Mutating a nanobody against ATPase P from Desulfarculaceae

The site on this ATPase P sequence, which may be one domain of the full protein, posed a problem of fit. It consisted largely of aliphatic side chains, prolines and glycines spread over loops, strand and helix, with few charged groups. A binder had to shield those nonpolar surfaces from water while leaving the exposed backbone with hydrogen-bond partners.

Target sequence: MPLVVEVPGWRRLELGHLVLDLNGTLALDGALISGVDALVRSLGERLACHLVTADTFGTAKDLFGPSVRVARITSGREGEQKRDIVEALGAQGVVALGNGANDALMLAAAALGIAVLGPEGAAPAALTAADVVCAGPLEALGLLTNPDRLRATLRR

Starting nanobody (VHH): QVQLQESGGGLVQPGGSLRLSCAASGSISSADFMGWYRQAPGKQREPVAISLKRGRTIYAEPVKGRFTISRDNAQNKVYLQMNSLKPEDTAVYYCWLVLLELNTQSWGQGTQVTVSS

Backbone model:
Amino acid sequence: MPLVVEVPGWRRLELGHLVLDLNGTLALDGALISGVDALVRSLGERLACHLVTADTFGTAKDLFGPSVRVARITSGREGEQKRDIVEALGAQGVVALGNGANDALMLAAAALGIAVLGPEGAAPAALTAADVVCAGPLEALGLLTNPDRLRATLRR
Amino acid sequence: QVQLQESGGGLVQPGGSLRLSCAASGSISSADFMGWYRQAPGKQREPVAISLKRGRTIYAEPVKGRFTISRDNAQNKVYLQMNSLKPEDTAVYYCWLVLLELNTQSWGQGTQVTVSS
């Protein structure tokens, strides 16, 4: 069942998919930021959740269990691969979270792009592409669990 | 690239106040994002208070209601007023600025804030 949010002065969002960048967005030094796993699992009850990562060590599937699909990408043109995943899911039903330069294309393509400020800030390209900027991953995921906050942040 | 220099850090008792200042080497009137991060010992750097254009602000939850960010575009400065300080606010505070038109992100060198009795 999609997450439906009517945003006055902007658009109606009908979100069925959550696309998540891992490193720099949800995780620090290979470990999830505290509280992220619980929010993603809760959102997985309503959204199909996808973790976009190179997953060099094959451990991404263990971070969230079966509630999150892993969409593996390869080195080279990572931004285009991330955008292609968003497009393949049906971009108008996607919310995407990221913070790096290689997230800009997917943030722009998604119906809702959220830039997450990490320990090293966020790439200017990601900030340009995003509809919303959040101070951390818990705030970003919290917008999706509290649609009134999302509406208030985005209304025009 | 704009250079940023923080000042105003120091030692303060719990419950006290400090005002941090960040001076920019160039105009900040076009800055899309400008504000403050902090890094506590043994922790990763985290955003604290971010000023956007048109008066919008973002505050981290632990500082909401206690810290206030402001800009002075004429003097190319941004300020962080920190009230009701707690030991957990002890950190190096970094000034941060993004100019989207130039595709640049700039950081200051940091100023130490220590809250201790």
């Amino acid at each position: 069942m999609p997450l439906v949010v009517e945003v006055p002065g902007w658009r109606r969002l009908e979100l069925g998919h959550l696309v998540l960048d891992l490193n720099g967005t949800l995780a620090l030094d290979g470990a999830l930021i505290s509280g992220v796993d619980a929010l993603v699992r809760s959102l997985g009850e309503r959204l199909a959740c996808h973790l976009v990562t190179a997953d060099t060590f094959g451990t991404a599937k263990d971070l969230f269990g079966p509630s999150v699909r892993v969409a593996r990408i390869t080195s080279g043109r990572e931004g285009e691969q991330k955008r292609d995943i968003v497009e393949a899911l049906g971009a108008q039903g996607v919310v995407a979270l990221g913070n790096g330069a290689n997230d800009a294309l997917m943030l722009a393509a998604a119906a809702l792009g959220i830039a997450v400020l990490g320990p090293e800030g966020a790439a200017p390209a990601a900030l340009t592409a995003a509809d919303v900027v959040c101070a951390g991953p818990l705030e970003a995921l919290g917008l999706l669990t509290n649609p009134d906050r999302l509406r208030a942040t985005l209304r025009r | 690239q704009v250079q940023l220099q923080e000042s105003g850090g120091g030692l303060v008792q719990p419950g006290g106040s400090l005002r941090l200042s960040c001076a920019a080497s160039g105009s900040i009137s076009s800055a899309d994002f400008m504000g403050w991060y902090r890094q506590a010992p043994g922790k990763q750097r985290e955003p604290v208070a971010i000023s956007l254009k048109r008066g919008r602000t973002i505050y981290a939850e632990p500082v909401k209601g206690r810290f206030t960010i402001s800009r002075d575009n004429a003097q190319n400065k941004v300020y962080l007023q920190m009230n009701s300080l707690k030991p957990e606010d002890t950190a190096v505070y970094y000034c941060w600025l993004v100019l989207l038109e130039l595709n640049t992100q700039s950081w200051g060198q940091g100023t130490q804030v220590t809250v201790s009795s």

Residues were numbered sequentially along each chain, without an antibody numbering scheme. Nothing was measured in a lab: every structure was predicted, and every effect was judged by computation. Each trial was compared with the parent, meaning the best design up to that point.

In the starting model, the binder's framework residues Tyr37, Gln44, Arg45, Pro47 and Trp107 met target loops, chiefly the stretch from Leu117 to Gly121. The binder's variable loops, the CDRs, reached that stretch too, along with the target helix carrying Pro124 and Leu127 and the strand carrying Val133.

Trial 1. F33L/L100I changed two binder residues: Phe33 in CDR1, which lay against target Leu127 and Val133, and Leu100 in CDR3, which rested on target Pro124. Following these mutations, the complex was predicted to be less stable, and the parent was kept. Leu33 reached only Leu127, while Ile100 shifted to Thr128. A smaller side chain at 33 may have covered the nonpolar surface less well, though the two effects could not be separated.

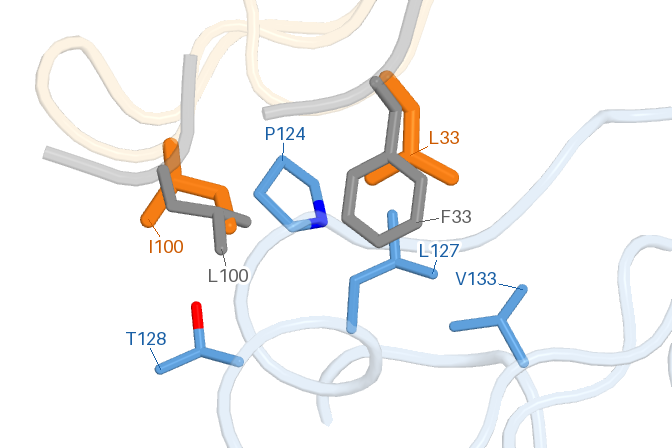
F33L/L100I near target Pro124, Leu127, Thr128 and Val133, with old side chains in gray, new ones in orange and target residues in blue, as in all the close-ups. The close-ups each come from a single predicted structure, whose polar contacts are dashed; some don't hold up in repeat predictions, and the text doesn't count them.

Trial 2. K53R/V98A replaced Lys53 in CDR2, which had no lasting contact, and Val98 in CDR3, which packed against target Pro124 and Leu127. With this pair, the binder ended up binding better in the model and became the parent. Arg53 brushed target Leu127, Thr128 and Ala130, and Ala98 only grazed Leu127. Binder Leu100 gained packing on Leu127, while Arg45 lost its packing on target Pro119 and Gln105 its hydrogen bond to the Glu120 backbone. Alanine may have let the helix settle closer, or arginine's reach may have helped.

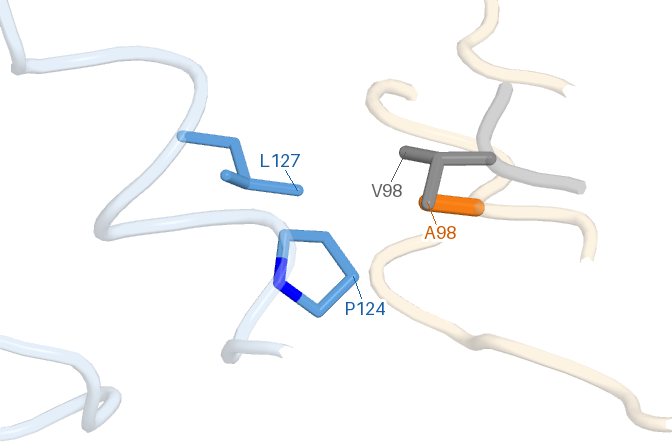
V98A beside target Pro124 and Leu127.

Trial 3. F33Y/R53L altered Phe33, still on target Leu127 and Val133, and Arg53, with its light contacts around Thr128. The mutations compromised predicted affinity and were dropped. Tyr33 kept both partners, whereas Leu53 made no stable contact. The cost could have come from placing a hydroxyl near nonpolar surface or from losing the long polar side chain at 53.

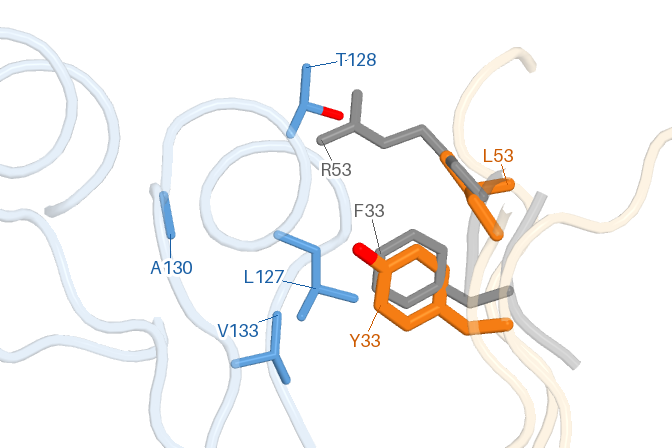
F33Y/R53L with target Leu127, Thr128, Ala130 and Val133.

Trial 4. L100P/T104Y changed CDR3 at Leu100, which covered target Pro124 and Leu127, and at Thr104, which skimmed Pro124. Swapping these in left a weaker predicted binder, so the parent stayed. Pro100 only grazed Pro124 and Thr128, Tyr104 added nothing despite its size, and binder Phe33 lost target Val133. Proline's restricted backbone may have distorted the loop, although the tyrosine could also have contributed.

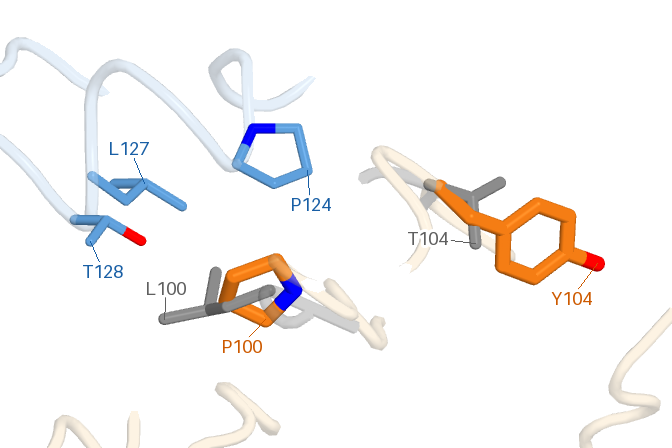
L100P/T104Y with target Pro124, Leu127 and Thr128.

Trial 5. N103G removed the side chain of CDR3 Asn103, which lightly touched target Pro124 and Ala125. The binder's modelled hold on the target was essentially unchanged, and the mutation was not adopted. Gly103 still brushed Pro124. The asparagine's amide evidently contributed little at this edge of the interface.

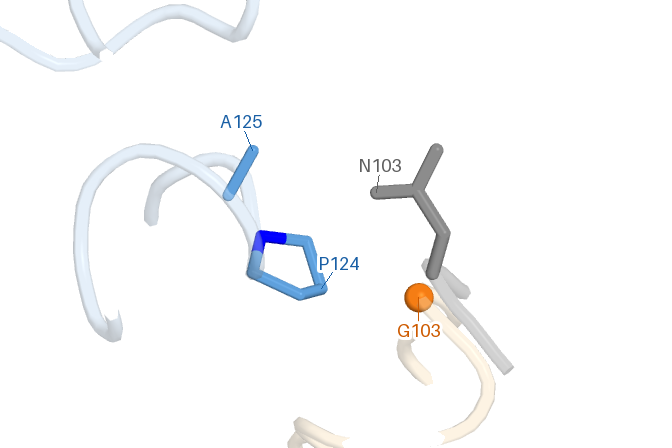
N103G beside target Pro124 and Ala125.

Trial 6. A98D/T104V replaced Ala98, in faint contact with target Leu127, and Thr104, in faint contact with Pro124. Predicted affinity was severely compromised, and the variant was discarded. No reliable binding pose emerged, so new contacts could not be assigned. Aspartate was the likelier cause, since a carboxylate facing proline and leucine would lose its water without gaining a partner, but it was not tested alone.

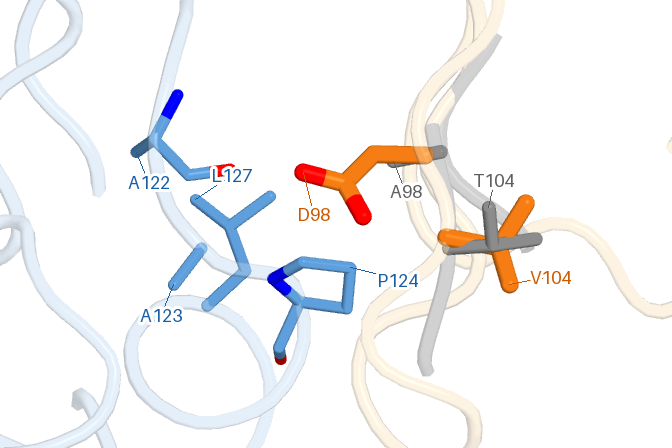
A98D/T104V laid onto the parent's pose, with target Ala122, Ala123, Pro124 and Leu127.

Trial 7. I58Q/N103G changed Ile58 in CDR2, which sat on target Val133, and again Asn103 near Pro124 and Ala125. Following these mutations, the modelled complex was less stable, and the parent stood. Gln58 hydrogen-bonded to the backbone of target Val133 and Ala135 and lay against Cys134, but binder Pro47 lost target Leu117. Gly103 still skimmed Pro124. Because N103G alone had been neutral on this parent, the glutamine was the probable cause. Its hydrogen bonds apparently did not repay the lost nonpolar packing.

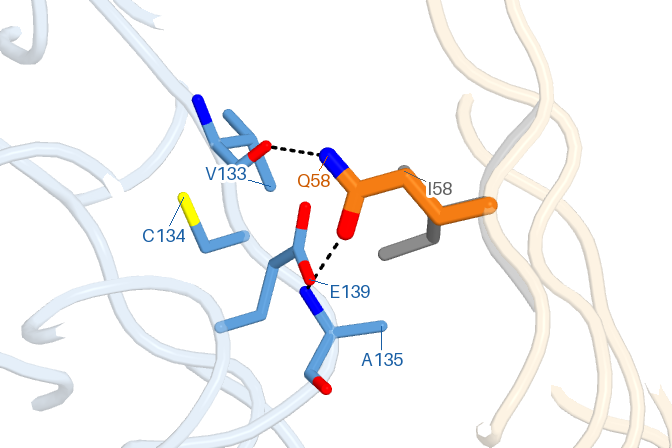
I58Q with target Val133, Cys134, Ala135 and Glu139, the parent laid onto the new pose.

Trial 8. I58V/Q105M changed Ile58, on target Val133, and Gln105 in CDR3, which hydrogen-bonded to the backbone of target Ala122. The binder ended up with better predicted binding, and both mutations passed into the new parent. Val58, though smaller, contacted Leu117, Val133 and Ala135, and Met105 lay against Gly121. Binder Phe33 and Ala98 gained packing on target Pro124, while Phe33 lost Val133 and both Trp96 and Leu100 lost Leu127. The interface seemed to have reseated, perhaps because valine fitted the strand more closely, but neither mutation could be credited alone.

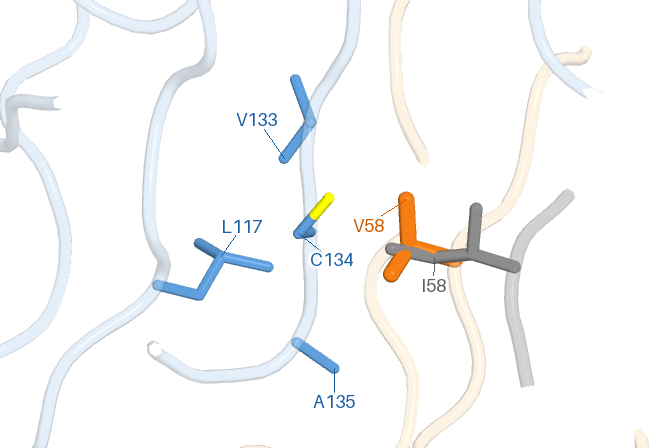
I58V with target Leu117, Val133, Cys134 and Ala135.

Trial 9. A98L/N103A replaced Ala98, now packed against target Pro124, and Asn103, which just reached the same proline. The mutations sharply compromised predicted affinity and were rejected. The model could no longer place the binder with confidence. Since position 103 had earlier tolerated losing its side chain, suspicion fell on Leu98. That position had accommodated valine and alanine, and the longer leucine plausibly crowded the helix.

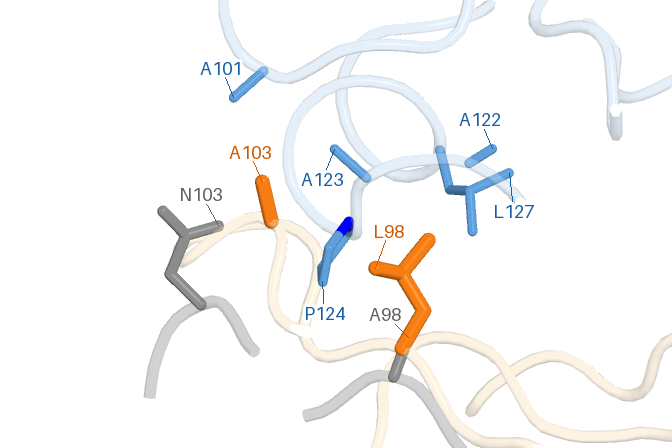
A98L/N103A laid onto the parent's pose, with target Ala101, Ala122, Ala123, Pro124 and Leu127.

Trial 10. I50Y/R53S changed CDR2 at Ile50, which packed against target Leu117, and at Arg53, which grazed Thr128. Swapping these in left a far weaker predicted binder, and the parent remained. There was no dependable pose to inspect. A rigid aromatic ring may not have fitted where isoleucine met Leu117, though shortening residue 53 might have added to the loss.

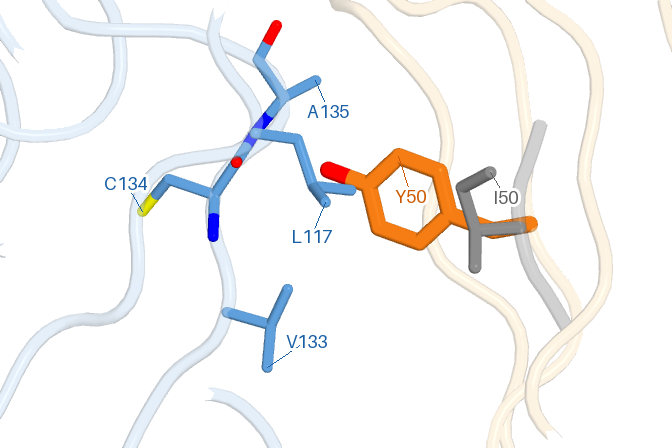
I50Y with target Leu117, Val133, Cys134 and Ala135.

Trial 11. L99D introduced a charge at CDR3 Leu99, which had only marginal contact with target Pro124. The predicted hold on the target loosened, and the mutation was set aside. Asp99 kept that marginal contact, and binder Gln44 gained packing on target Pro119. The contacts did not explain the decline.

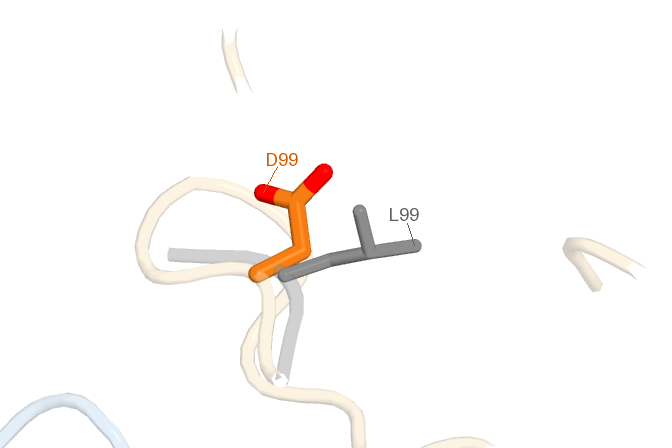
L99D, with no target residue close enough to be drawn.

Trial 12. F33M/M105Y replaced Phe33, on target Pro124 and Leu127, and Met105, on Gly121. Predicted affinity fell steeply, so neither was retained. Met33 kept both partners, and Tyr105 hydrogen-bonded to the backbone of target Glu120. However, binder Arg45 lost its hydrogen bond to the Pro119 backbone, and Ala98 came off Pro124. The bulky tyrosine may have displaced the binder along this loop, or flexible methionine may have supported the helix less well than a ring.

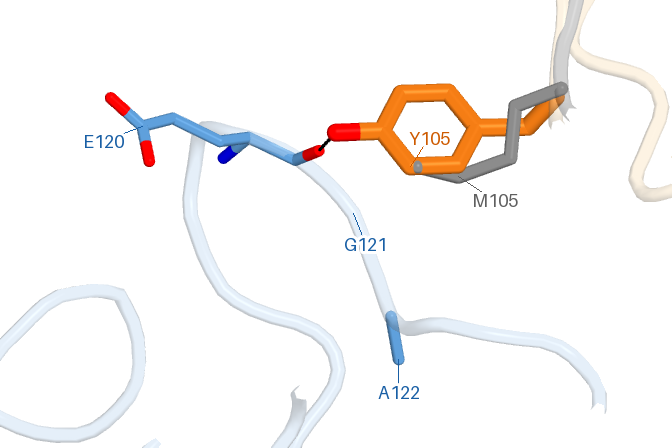
M105Y beside target Glu120, Gly121 and Ala122.

Trial 13. R54K/L99N changed Arg54 in CDR2, which had no persistent contact, and Leu99, at the fringe of target Pro124. Following these mutations, the complex was predicted to be about equally stable, and the parent was kept. Lys54 remained unengaged, and Asn99 touched Pro124 as lightly as leucine had. Both side chains probably lay mostly outside the interface.

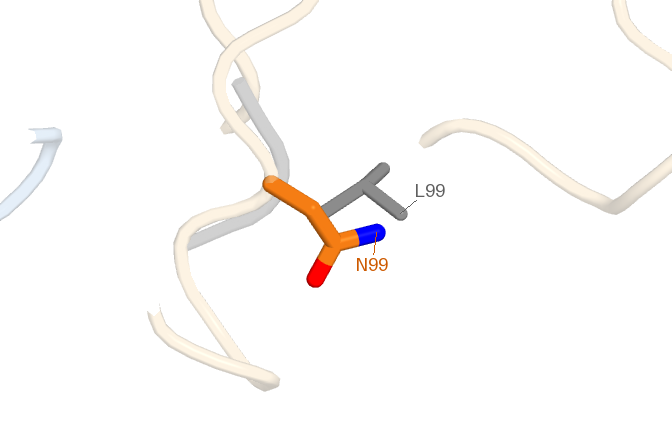
L99N, with no target residue near enough to be drawn.

Trial 14. L100A shortened Leu100, which packed against target Pro124. The binder ended up binding better in the prediction, and this variant became the parent. Ala100 only brushed Pro124, and no new contact appeared elsewhere. The gain belonged to this mutation alone, but the contacts did not account for it. Trimming the side chain may have eased crowding while preserving a backbone freedom that proline would have denied.

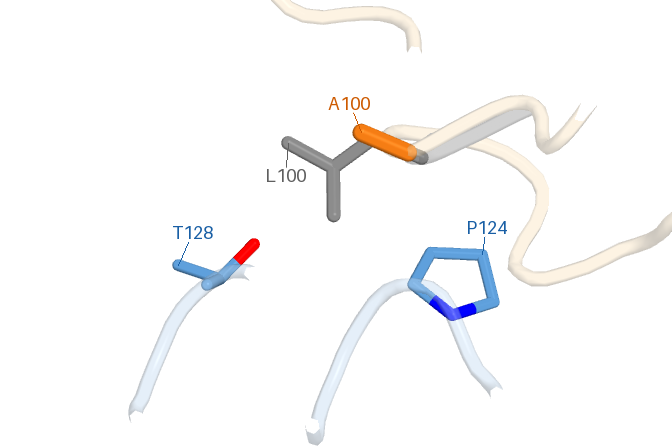
L100A with target Pro124 and Thr128.

Trial 15. W96M replaced Trp96 at the base of CDR3, which lay against target Leu117 and Gly121. The mutation greatly compromised predicted affinity and was rejected. Met96 held no lasting contact. Binder Arg45 formed a salt bridge with target Glu120, while binder Arg56 came close to the like-charged target Arg156, suggesting a shifted pose. The broad, flat indole had probably been a central support, able to cover both a leucine and the bare backbone of a glycine as methionine could not.

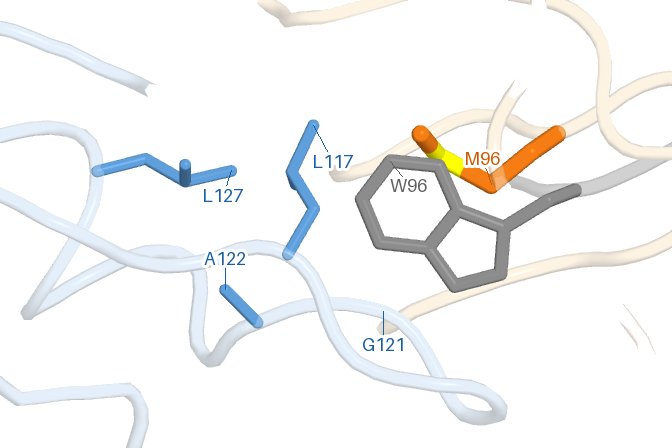
W96M with target Leu117, Gly121, Ala122 and Leu127.

Trial 16. L99D/N103G combined mutations at Leu99, which skimmed target Pro124, and Asn103, which skimmed Pro124 and Ala125. Swapping these in left a weaker binder in the model, and they were not carried forward. Both new residues still grazed Pro124, while binder Tyr37 gained packing on target Gly121 and Gln44 on Pro119. These contacts gave no clear reason for the loss, though a change in the loop's preferred shape was possible.

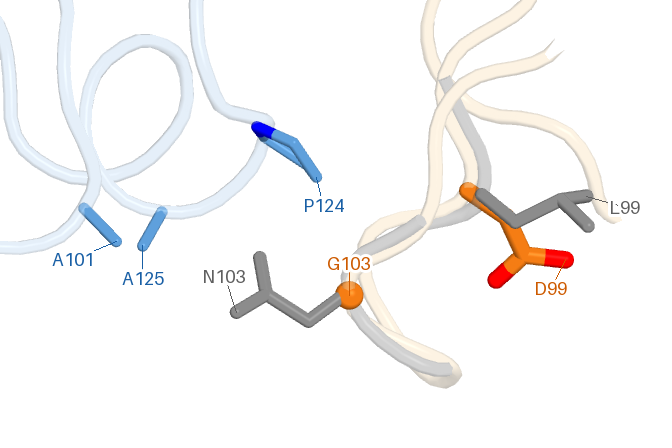
L99D/N103G with target Ala101, Pro124 and Ala125.

Trial 17. E101A/N103G removed the charge of CDR3 Glu101, which did not steadily touch the target, and the amide of Asn103, near target Pro124 and Ala125. The computed hold on the target was about the same, so the parent stayed. Ala101 of the binder made no stable contact, and Gly103 brushed Pro124. Neither original side chain appeared to be needed for recognition.

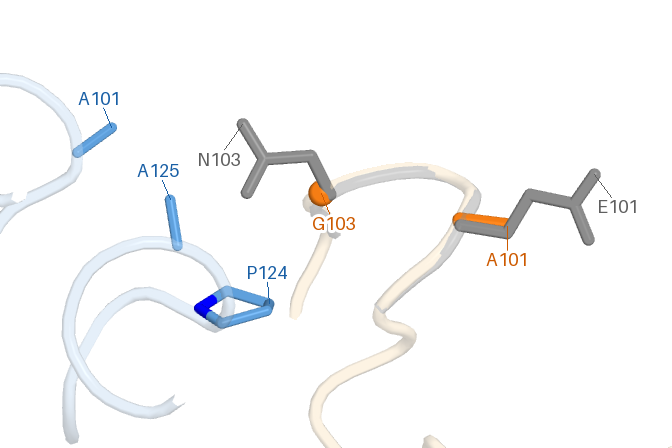
E101A/N103G with target Ala101, Pro124 and Ala125.

Trial 18. L99D was tried alone again, now on the parent carrying Ala100, where Leu99 still only grazed target Pro124. Predicted affinity was essentially unaltered, and the mutation was not adopted. Asp99 made the same faint contact. Set beside trials 11 and 16, this suggested that aspartate here offered no benefit and that any penalty depended on neighboring residues or was uncertain.

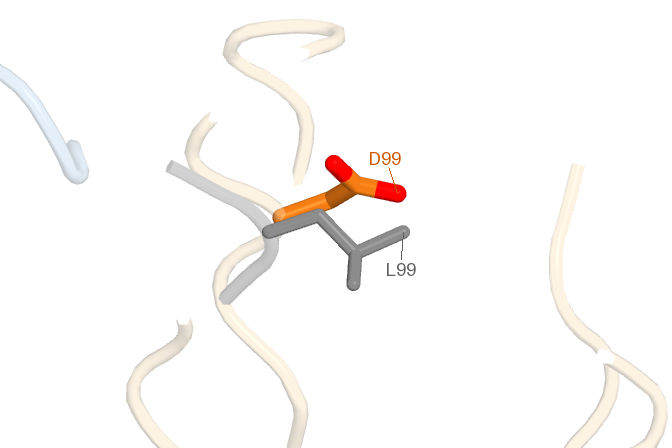
L99D, with no target residue within drawing range.

The best design was the one from trial 14, carrying K53R/I58V/V98A/L100A/Q105M. It was predicted to bind far better than the starting nanobody, and its interface was modelled with confidence.

Final sequence: QVQLQESGGGLVQPGGSLRLSCAASGSISSADFMGWYRQAPGKQREPVAISLRRGRTVYAEPVKGRFTISRDNAQNKVYLQMNSLKPEDTAVYYCWLALAELNTMSWGQGTQVTVSS

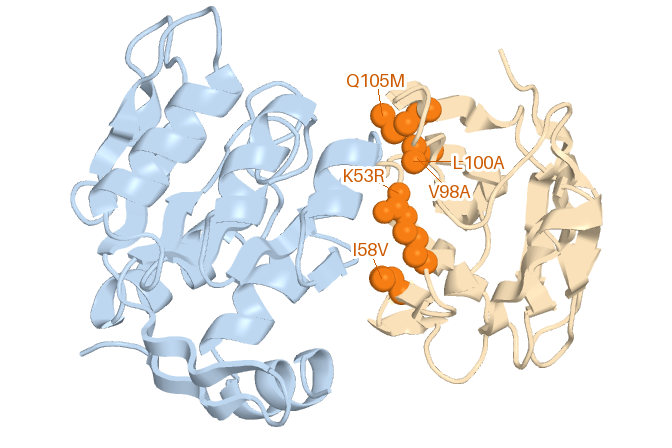
The whole final complex, with the target in pale blue, the binder in pale orange and the side chains that differ from the start as orange spheres.

The predictions favored a close-fitting nonpolar surface centered on target Leu117. Binder Trp96 covered Leu117 and Gly121, and it had the clearest evidence of needing a large aromatic side chain. Pro47, Ile50, Leu52 and Val58 supplied aliphatic packing across target Leu117, Val133 and Ala135. Variants with tyrosine at 50 or glutamine at 58 fared worse, the latter despite new hydrogen bonds.

Against the target helix, the predictions favored phenylalanine at binder position 33, over Pro124 and Leu127, with alanines at 98 and 100. Charge or leucine-sized bulk at 98, proline at 100 and replacement of Phe33 all looked best avoided, although each was tested only alongside another mutation.

Polar contacts in the final model came from binder Tyr37 and Arg45, bonded to the backbone of target Gly118 and Pro119, and from Arg53, bonded to Thr128. Binder Gln44 and Trp107 added packing on target Leu28 and Glu120. Met105 had no firm contact in that model, and tyrosine there appeared only in a much poorer variant. Positions 54, 99, 101 and 103 tolerated some changes without yielding a gain. Overall, the predictions favored keeping the aromatic supports and backbone hydrogen bonds, with compact side chains where the target's helix and strand came close.